The target is a phosphopantetheine-binding protein from Pantoea.

Target sequence: TALAAVWCELLGVTQVGRHDNFFELGGHSLMAVQLMNRIKASFLIDVPISTFFMSPTIFELSEAILSAQVKMAQDTEIEEIEKMIDLMSPEELELILKEGSDL

Starting binder sequence: SRRLRRLLKKLKVMKKRLKRKIYQLQPTIIAELEEIDDEEDDEASDEEDIESIDDIVDKGIDDLEERFDELEDRIQKFIAKAEAEDQ

All structures and effects on binding described here were computed, not measured.

Round 1 made D86->L near the end of the binder's second helix, where the aspartate had no lasting contact with the target. The predicted effect was unfavorable for binding. The leucine found no partner either, so the contacts did not explain the decline, and the starting design was kept.

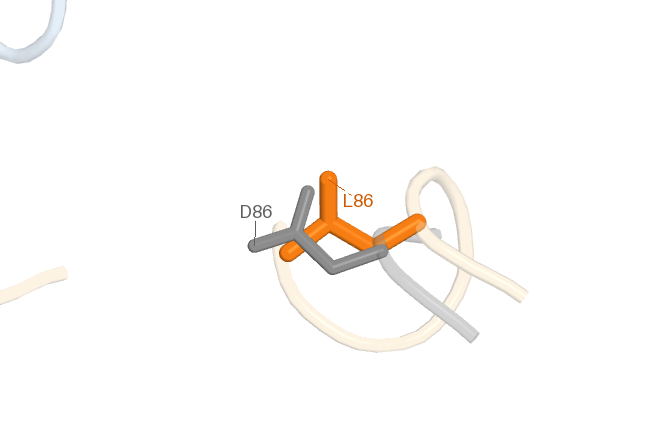
D86->L, with the old side chain in gray and the new one in orange; target residues, blue in close-ups, are too distant to appear here. Only one of the repeated predictions is pictured each time, with dashes for its possible hydrogen bonds; only those that persist from model to model count as bonds in the text.

Round 2 combined L33->Q/D49->Q/L71->W. Binder L33, in the first helix, lay against target R18, F59 and S62, with a backbone hydrogen bond to R18. In the second helix, D49 formed a salt bridge with target R18, hydrogen-bonded to H19 and touched F59, while L71 met target I81, E82 and I85. The variant was predicted to bind far worse and was dropped. It could not be placed reliably on the target, so lost hydrophobic packing, lost charge and crowding by tryptophan remained only possible causes.

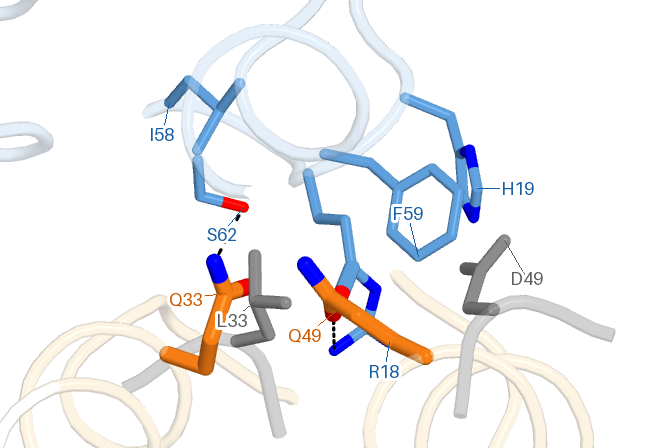
D49->Q and L33->Q, with target R18, H19, I58, F59 and S62.

Round 3 tried L4->H/K21->N in the first helix, where L4 rested on target L93 and K21 grazed target E77. With both in place, the binder roughly matched the starting design in predicted binding, and neither was kept. Neither new residue held a contact, and binder L18 left target I78, suggesting that these interactions contributed little.

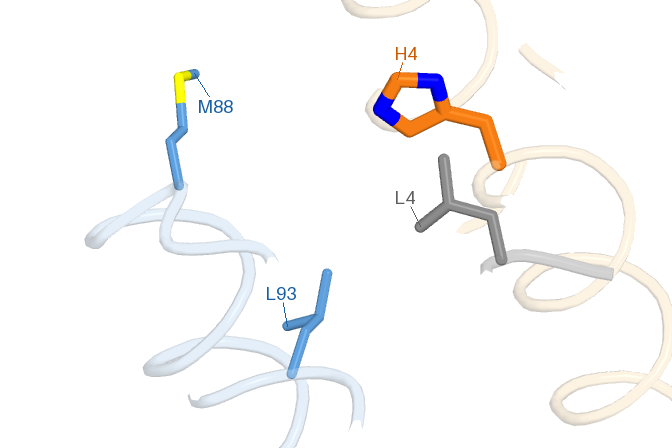
L4->H, with target M88 and L93.

Round 4 considered L18->Y/I29->Y/E35->N, at first-helix positions that touched target I78, L66 and T1, respectively. The set worsened modelled binding and was discarded. No dependable bound arrangement emerged. The tyrosines may have been too bulky for sites that held aliphatic side chains, but no mutation could be singled out.

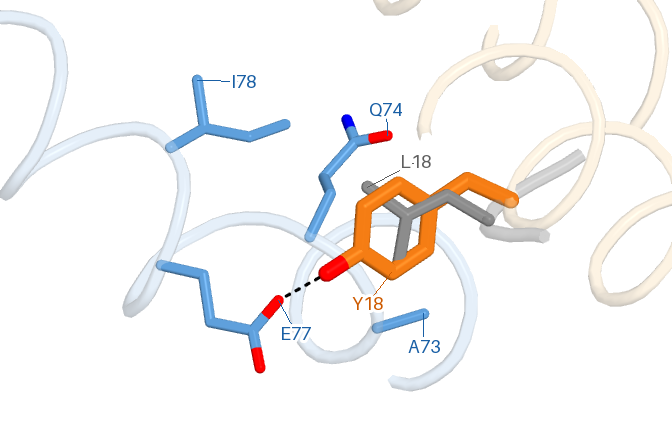
L18->Y, with target A73, Q74, E77 and I78.

Round 5 made R2->I/L25->A/D49->E. Binder R2 had no stable partner, L25 covered target L66, Q69 and V70, and D49 engaged target R18, H19 and F59. Once these were introduced, the design was predicted to bind neither more tightly nor more weakly, and it was set aside. A25 retained only target Q69, while binder I29 gained target I65. E49 preserved the salt bridge and hydrogen bond, suggesting that either acidic side chain could serve there.

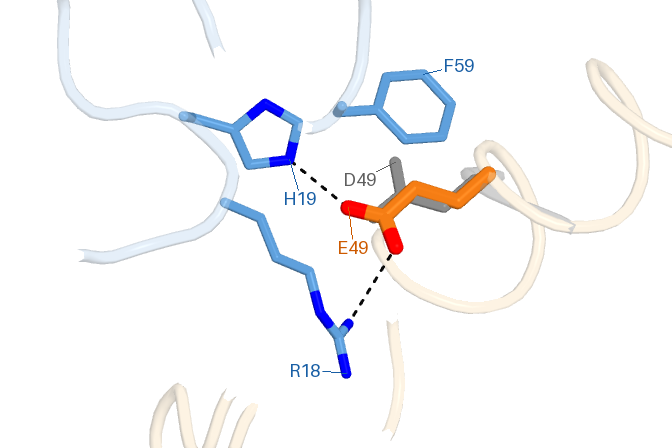
D49->E, with target R18, H19 and F59.

Round 6 reversed a charge with K10->E, at a first-helix position without a regular target contact. It seemed to leave predicted affinity intact and was not adopted in this round. E10 also stayed off the target. The binder's N-terminal residues picked up target E94 and L97, to no evident benefit.

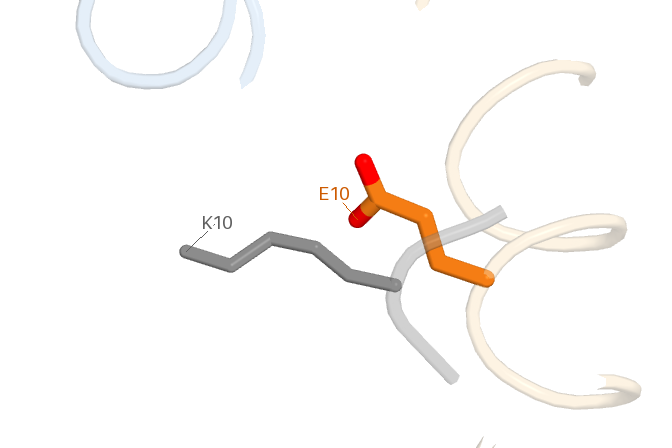
K10->E, with no target residue near enough to draw.

Round 7 made V57->I in the second helix, where the valine only brushed target L66. The computed effect was neutral for binding, and valine stayed. The larger isoleucine did settle against L66, but one extra methylene probably added little beside a residue the binder already covered.

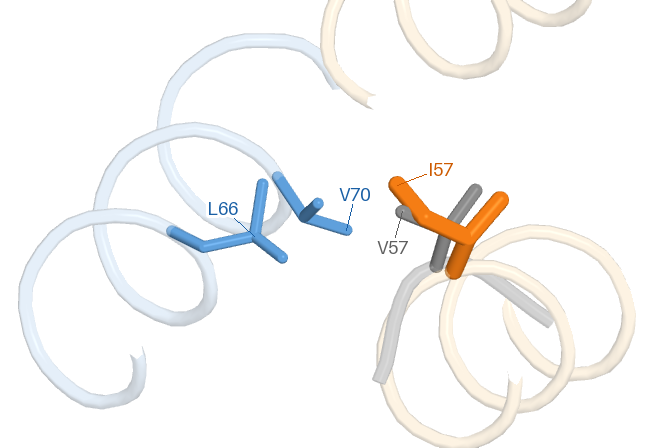
V57->I, with target L66 and V70.

Round 8 paired R6->A/S52->A. Binder R6 had no persistent contact, whereas S52 touched target F59 and hydrogen-bonded to E63. The variant was expected to bind about equally well and was not retained. A52 kept the contact with F59 without the hydrogen bond, so the serine hydroxyl appeared dispensable.

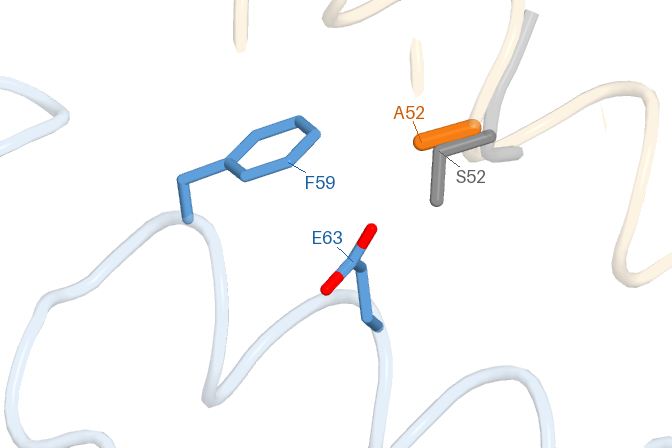
S52->A, with target F59 and E63.

Round 9 changed the same unengaged arginine with R6->G. With glycine in place, predicted binding was level with the starting design, which remained the best design so far. G6 made no lasting contact, although binder R3 reached target L97 and binder F78 reached target P90 and L93. Again, extra contacts near the target's C-terminus seemed to count for little.

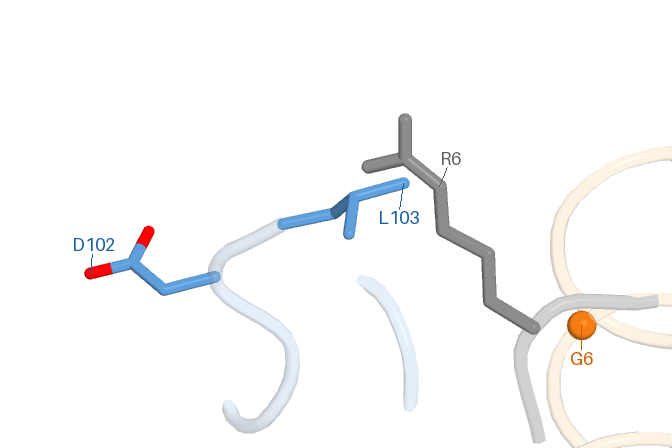
R6->G, with target D102 and L103.

Round 10 considered K10->E/Q26->R/I36->V. Binder K10 and Q26 had no steady partners, while I36, in the loop between the helices, touched target A4 and R18. The combination greatly improved predicted binding and became the best design so far. V36 nestled among target A4, V16, G17, R18 and I58, and binder R67 gained a hydrogen bond to target Q74; E10 and R26 stayed unengaged. The smaller valine may have seated the loop better, but it was not tested alone, and an indirect effect of the charge changes could not be excluded.

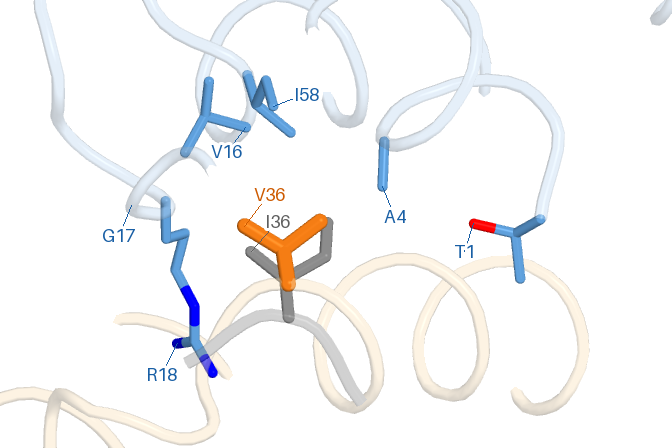
I36->V, with target T1, A4, V16, G17, R18 and I58.

Round 11 added D46->L to that design, replacing a second-helix aspartate that formed a salt bridge with target R18. Once leucine was introduced, the design became a tighter binder in the prediction, and the mutation was carried forward. L46 lay against R18, which gained a salt bridge from binder D41 and a hydrogen bond from S45. Arginine has a hydrocarbon stem as well as a charged tip, so leucine plausibly supplied nonpolar cover while its neighbors took over the polar interactions.

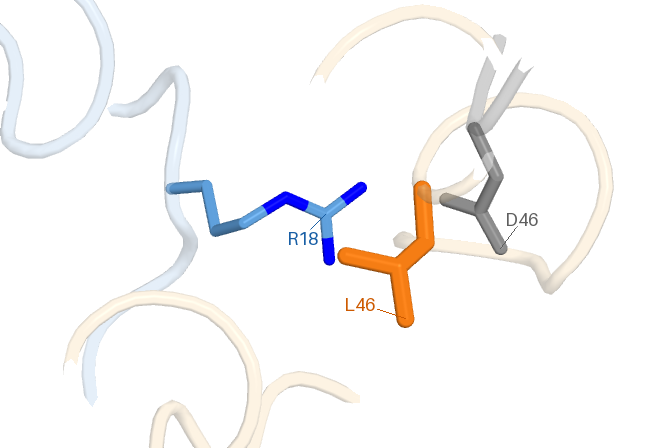
D46->L, with target R18.

Round 12 made L11->K/K21->W/I29->F along the first helix. Binder L11 sat on target I81, K21 skimmed target A73, and I29 met target I65 and L66. The set seemed to diminish predicted affinity sharply and was rejected. W21 reached target Q69 and A73, and F29 spread over S62, I65, L66 and Q69, but K11 scarcely reached I81. Binder R17 also lost its salt bridge to target E77, and L25 left target V70. A charge at a hydrophobic site, or large rings disturbing the helix's fit, could have outweighed the added contacts.

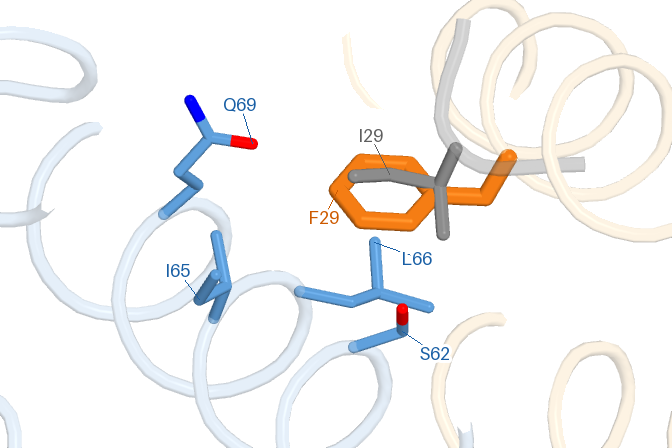
I29->F, with target S62, I65, L66 and Q69.

Round 13 paired M14->R/D63->N. Binder M14, in the first helix, rested on target I81, and D63, in the second, lightly touched target Q74. The predicted effect was favorable for binding, and both joined the best design so far. R14 kept I81, added packing against target E77 and M84, and formed salt bridges with E77 and E80, while N63 hydrogen-bonded to Q74. Arginine likely suited this boundary between hydrophobic and acidic surface, though either mutation could have supplied the gain.

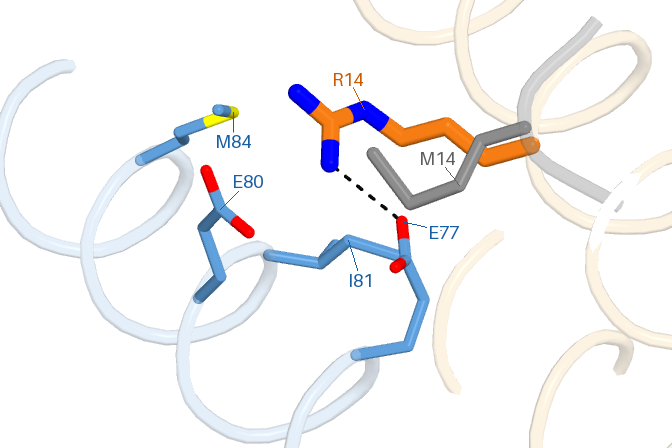
M14->R, with target E77, E80, I81 and M84.

Round 14 tried D49->R/F78->N in the second helix. Binder D49 still engaged target R18, H19 and F59, and F78 lay on target I85 and S89. The variant was predicted to bind worse and was dropped. R49 touched H19 and F59 but lost the salt bridge and hydrogen bond, and N78 hardly reached I85. Placing a positive charge beside target R18 and uncovering a hydrophobic residue were both plausible costs.

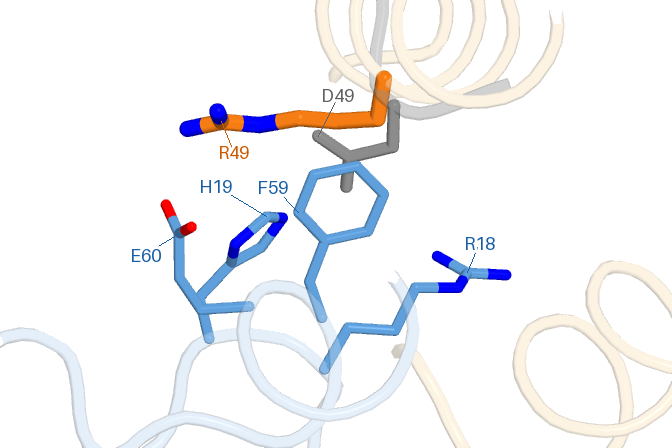
D49->R, with target R18, H19, F59 and E60.

Round 15 combined L25->M/F68->Y/L71->M. Binder L25 touched target L66, Q69 and V70; F68 and L71 shared target I78 and I81, with L71 also reaching I85. With these in place, the binder underperformed the best design so far in modelled binding and was not kept. M25 held the same partners, Y68 traded I78 for a hydrogen bond to target E77, and M71 lost I85. Thinner coverage of the target's isoleucines was a likely cause.

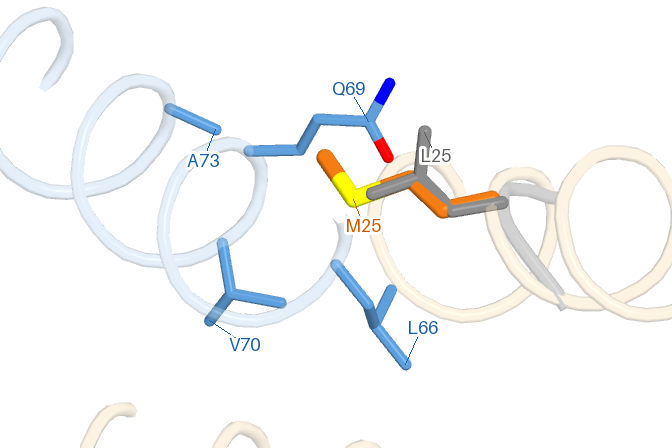
L25->M, with target L66, Q69, V70 and A73.

Round 16 considered R14->P/I56->S. Binder R14 spanned target E77, E80, I81 and M84, and I56, in the second helix, leaned on target E63 and L66. The pair worsened predicted binding and was discarded. P14 retained only I81, and S56 made just glancing contact with the isoleucine's former partners. Lost salt bridges, proline's disruption of the helix and reduced hydrophobic packing may each have contributed.

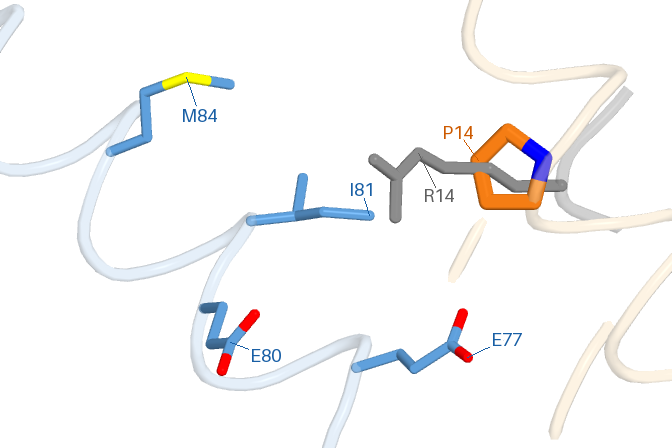
R14->P, with target E77, E80, I81 and M84.

Round 17 tested L25->M alone, at the position facing target L66, Q69 and V70. Once it was introduced, computed binding was neither tighter nor weaker, and leucine stayed. Methionine reached the same residues and appeared to be an adequate substitute. This pointed to F68->Y, L71->M or both as the source of the decline in round 15.

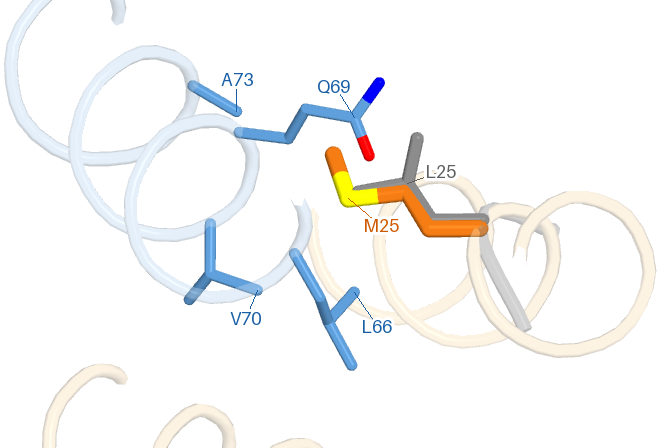
L25->M, beside target L66, Q69, V70 and A73.

Round 18 made L4->F/G60->F/R74->A. Binder L4 touched target M88. In the second helix, the backbone of G60 hydrogen-bonded to target Q74, and R74 lay on target I85 while forming a salt bridge with target D86. The set seemed to diminish predicted affinity and was rejected. F4 added target I96, F60 met target S67 and V70 but lost the backbone bond, and A74 merely grazed target E99. Bulk where the helices approached closely, or the loss of arginine's interactions, could have explained the result.

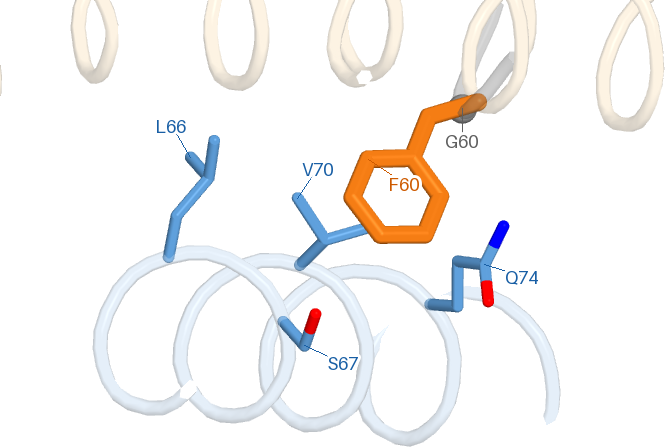
G60->F, with target L66, S67, V70 and Q74.

The best design overall came from round 13 and carried K10->E/M14->R/Q26->R/I36->V/D46->L/D63->N. It was predicted to bind far better than the starting design, with a confidently modelled interface.

Final binder sequence: SRRLRRLLKELKVRKKRLKRKIYQLRPTIIAELEEVDDEEDDEASLEEDIESIDDIVDKGIDNLEERFDELEDRIQKFIAKAEAEDQ

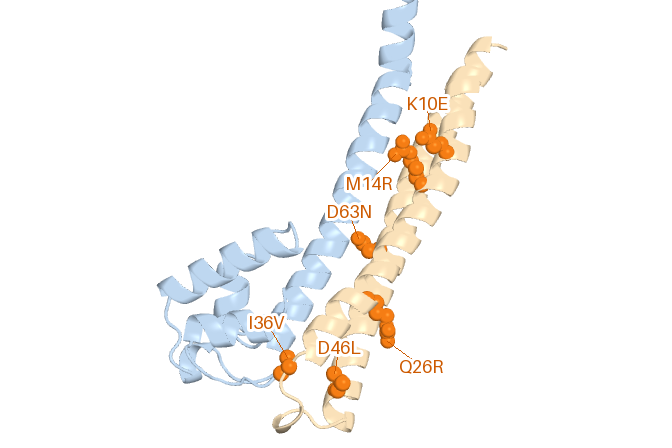
The final complex, with the target in pale blue, the binder in pale orange and the side chains that differ from the start as orange spheres.

The predictions favored a continuous hydrophobic face along the target's helical surface. Binder I22, L25, I29, I53 and I56 covered target L66 and V70, while binder L7, L11, F68, L71, I75 and F78 covered the stretch formed by target I78, I81, M84 and I85. Methionine was tolerated at binder position 25 and isoleucine at 57. Along the edges, the favored design paired long basic side chains with the target's acids: binder R14 with E77 and E80, R17 with E77, R67 with D75, and R74 with D86. Target Q74 took hydrogen bonds from binder N63, R67 and the backbone of G60.

Around target R18, the predictions favored nonpolar cover together with a negative charge. Binder L33, a compact V36 and L46 provided the cover, and an acidic residue at 49 engaged target R18 and H19. D46->L was the only gain traced to a single mutation, and it showed that a salt bridge could be worth trading for packing when other polar partners were nearby.

The changes to avoid were less certain, because most came in groups. Designs with weaker predicted binding put polar or charged residues at hydrophobic binder positions 11, 33, 56 or 78, removed the acid at 49 or the arginine at 74, placed proline at 14, introduced aromatic rings at 18, 29 or 60, or altered F68 and L71. Extra contacts with the target's C-terminal stretch brought no predicted gain, and neither did large rings that added contacts while established ones were lost.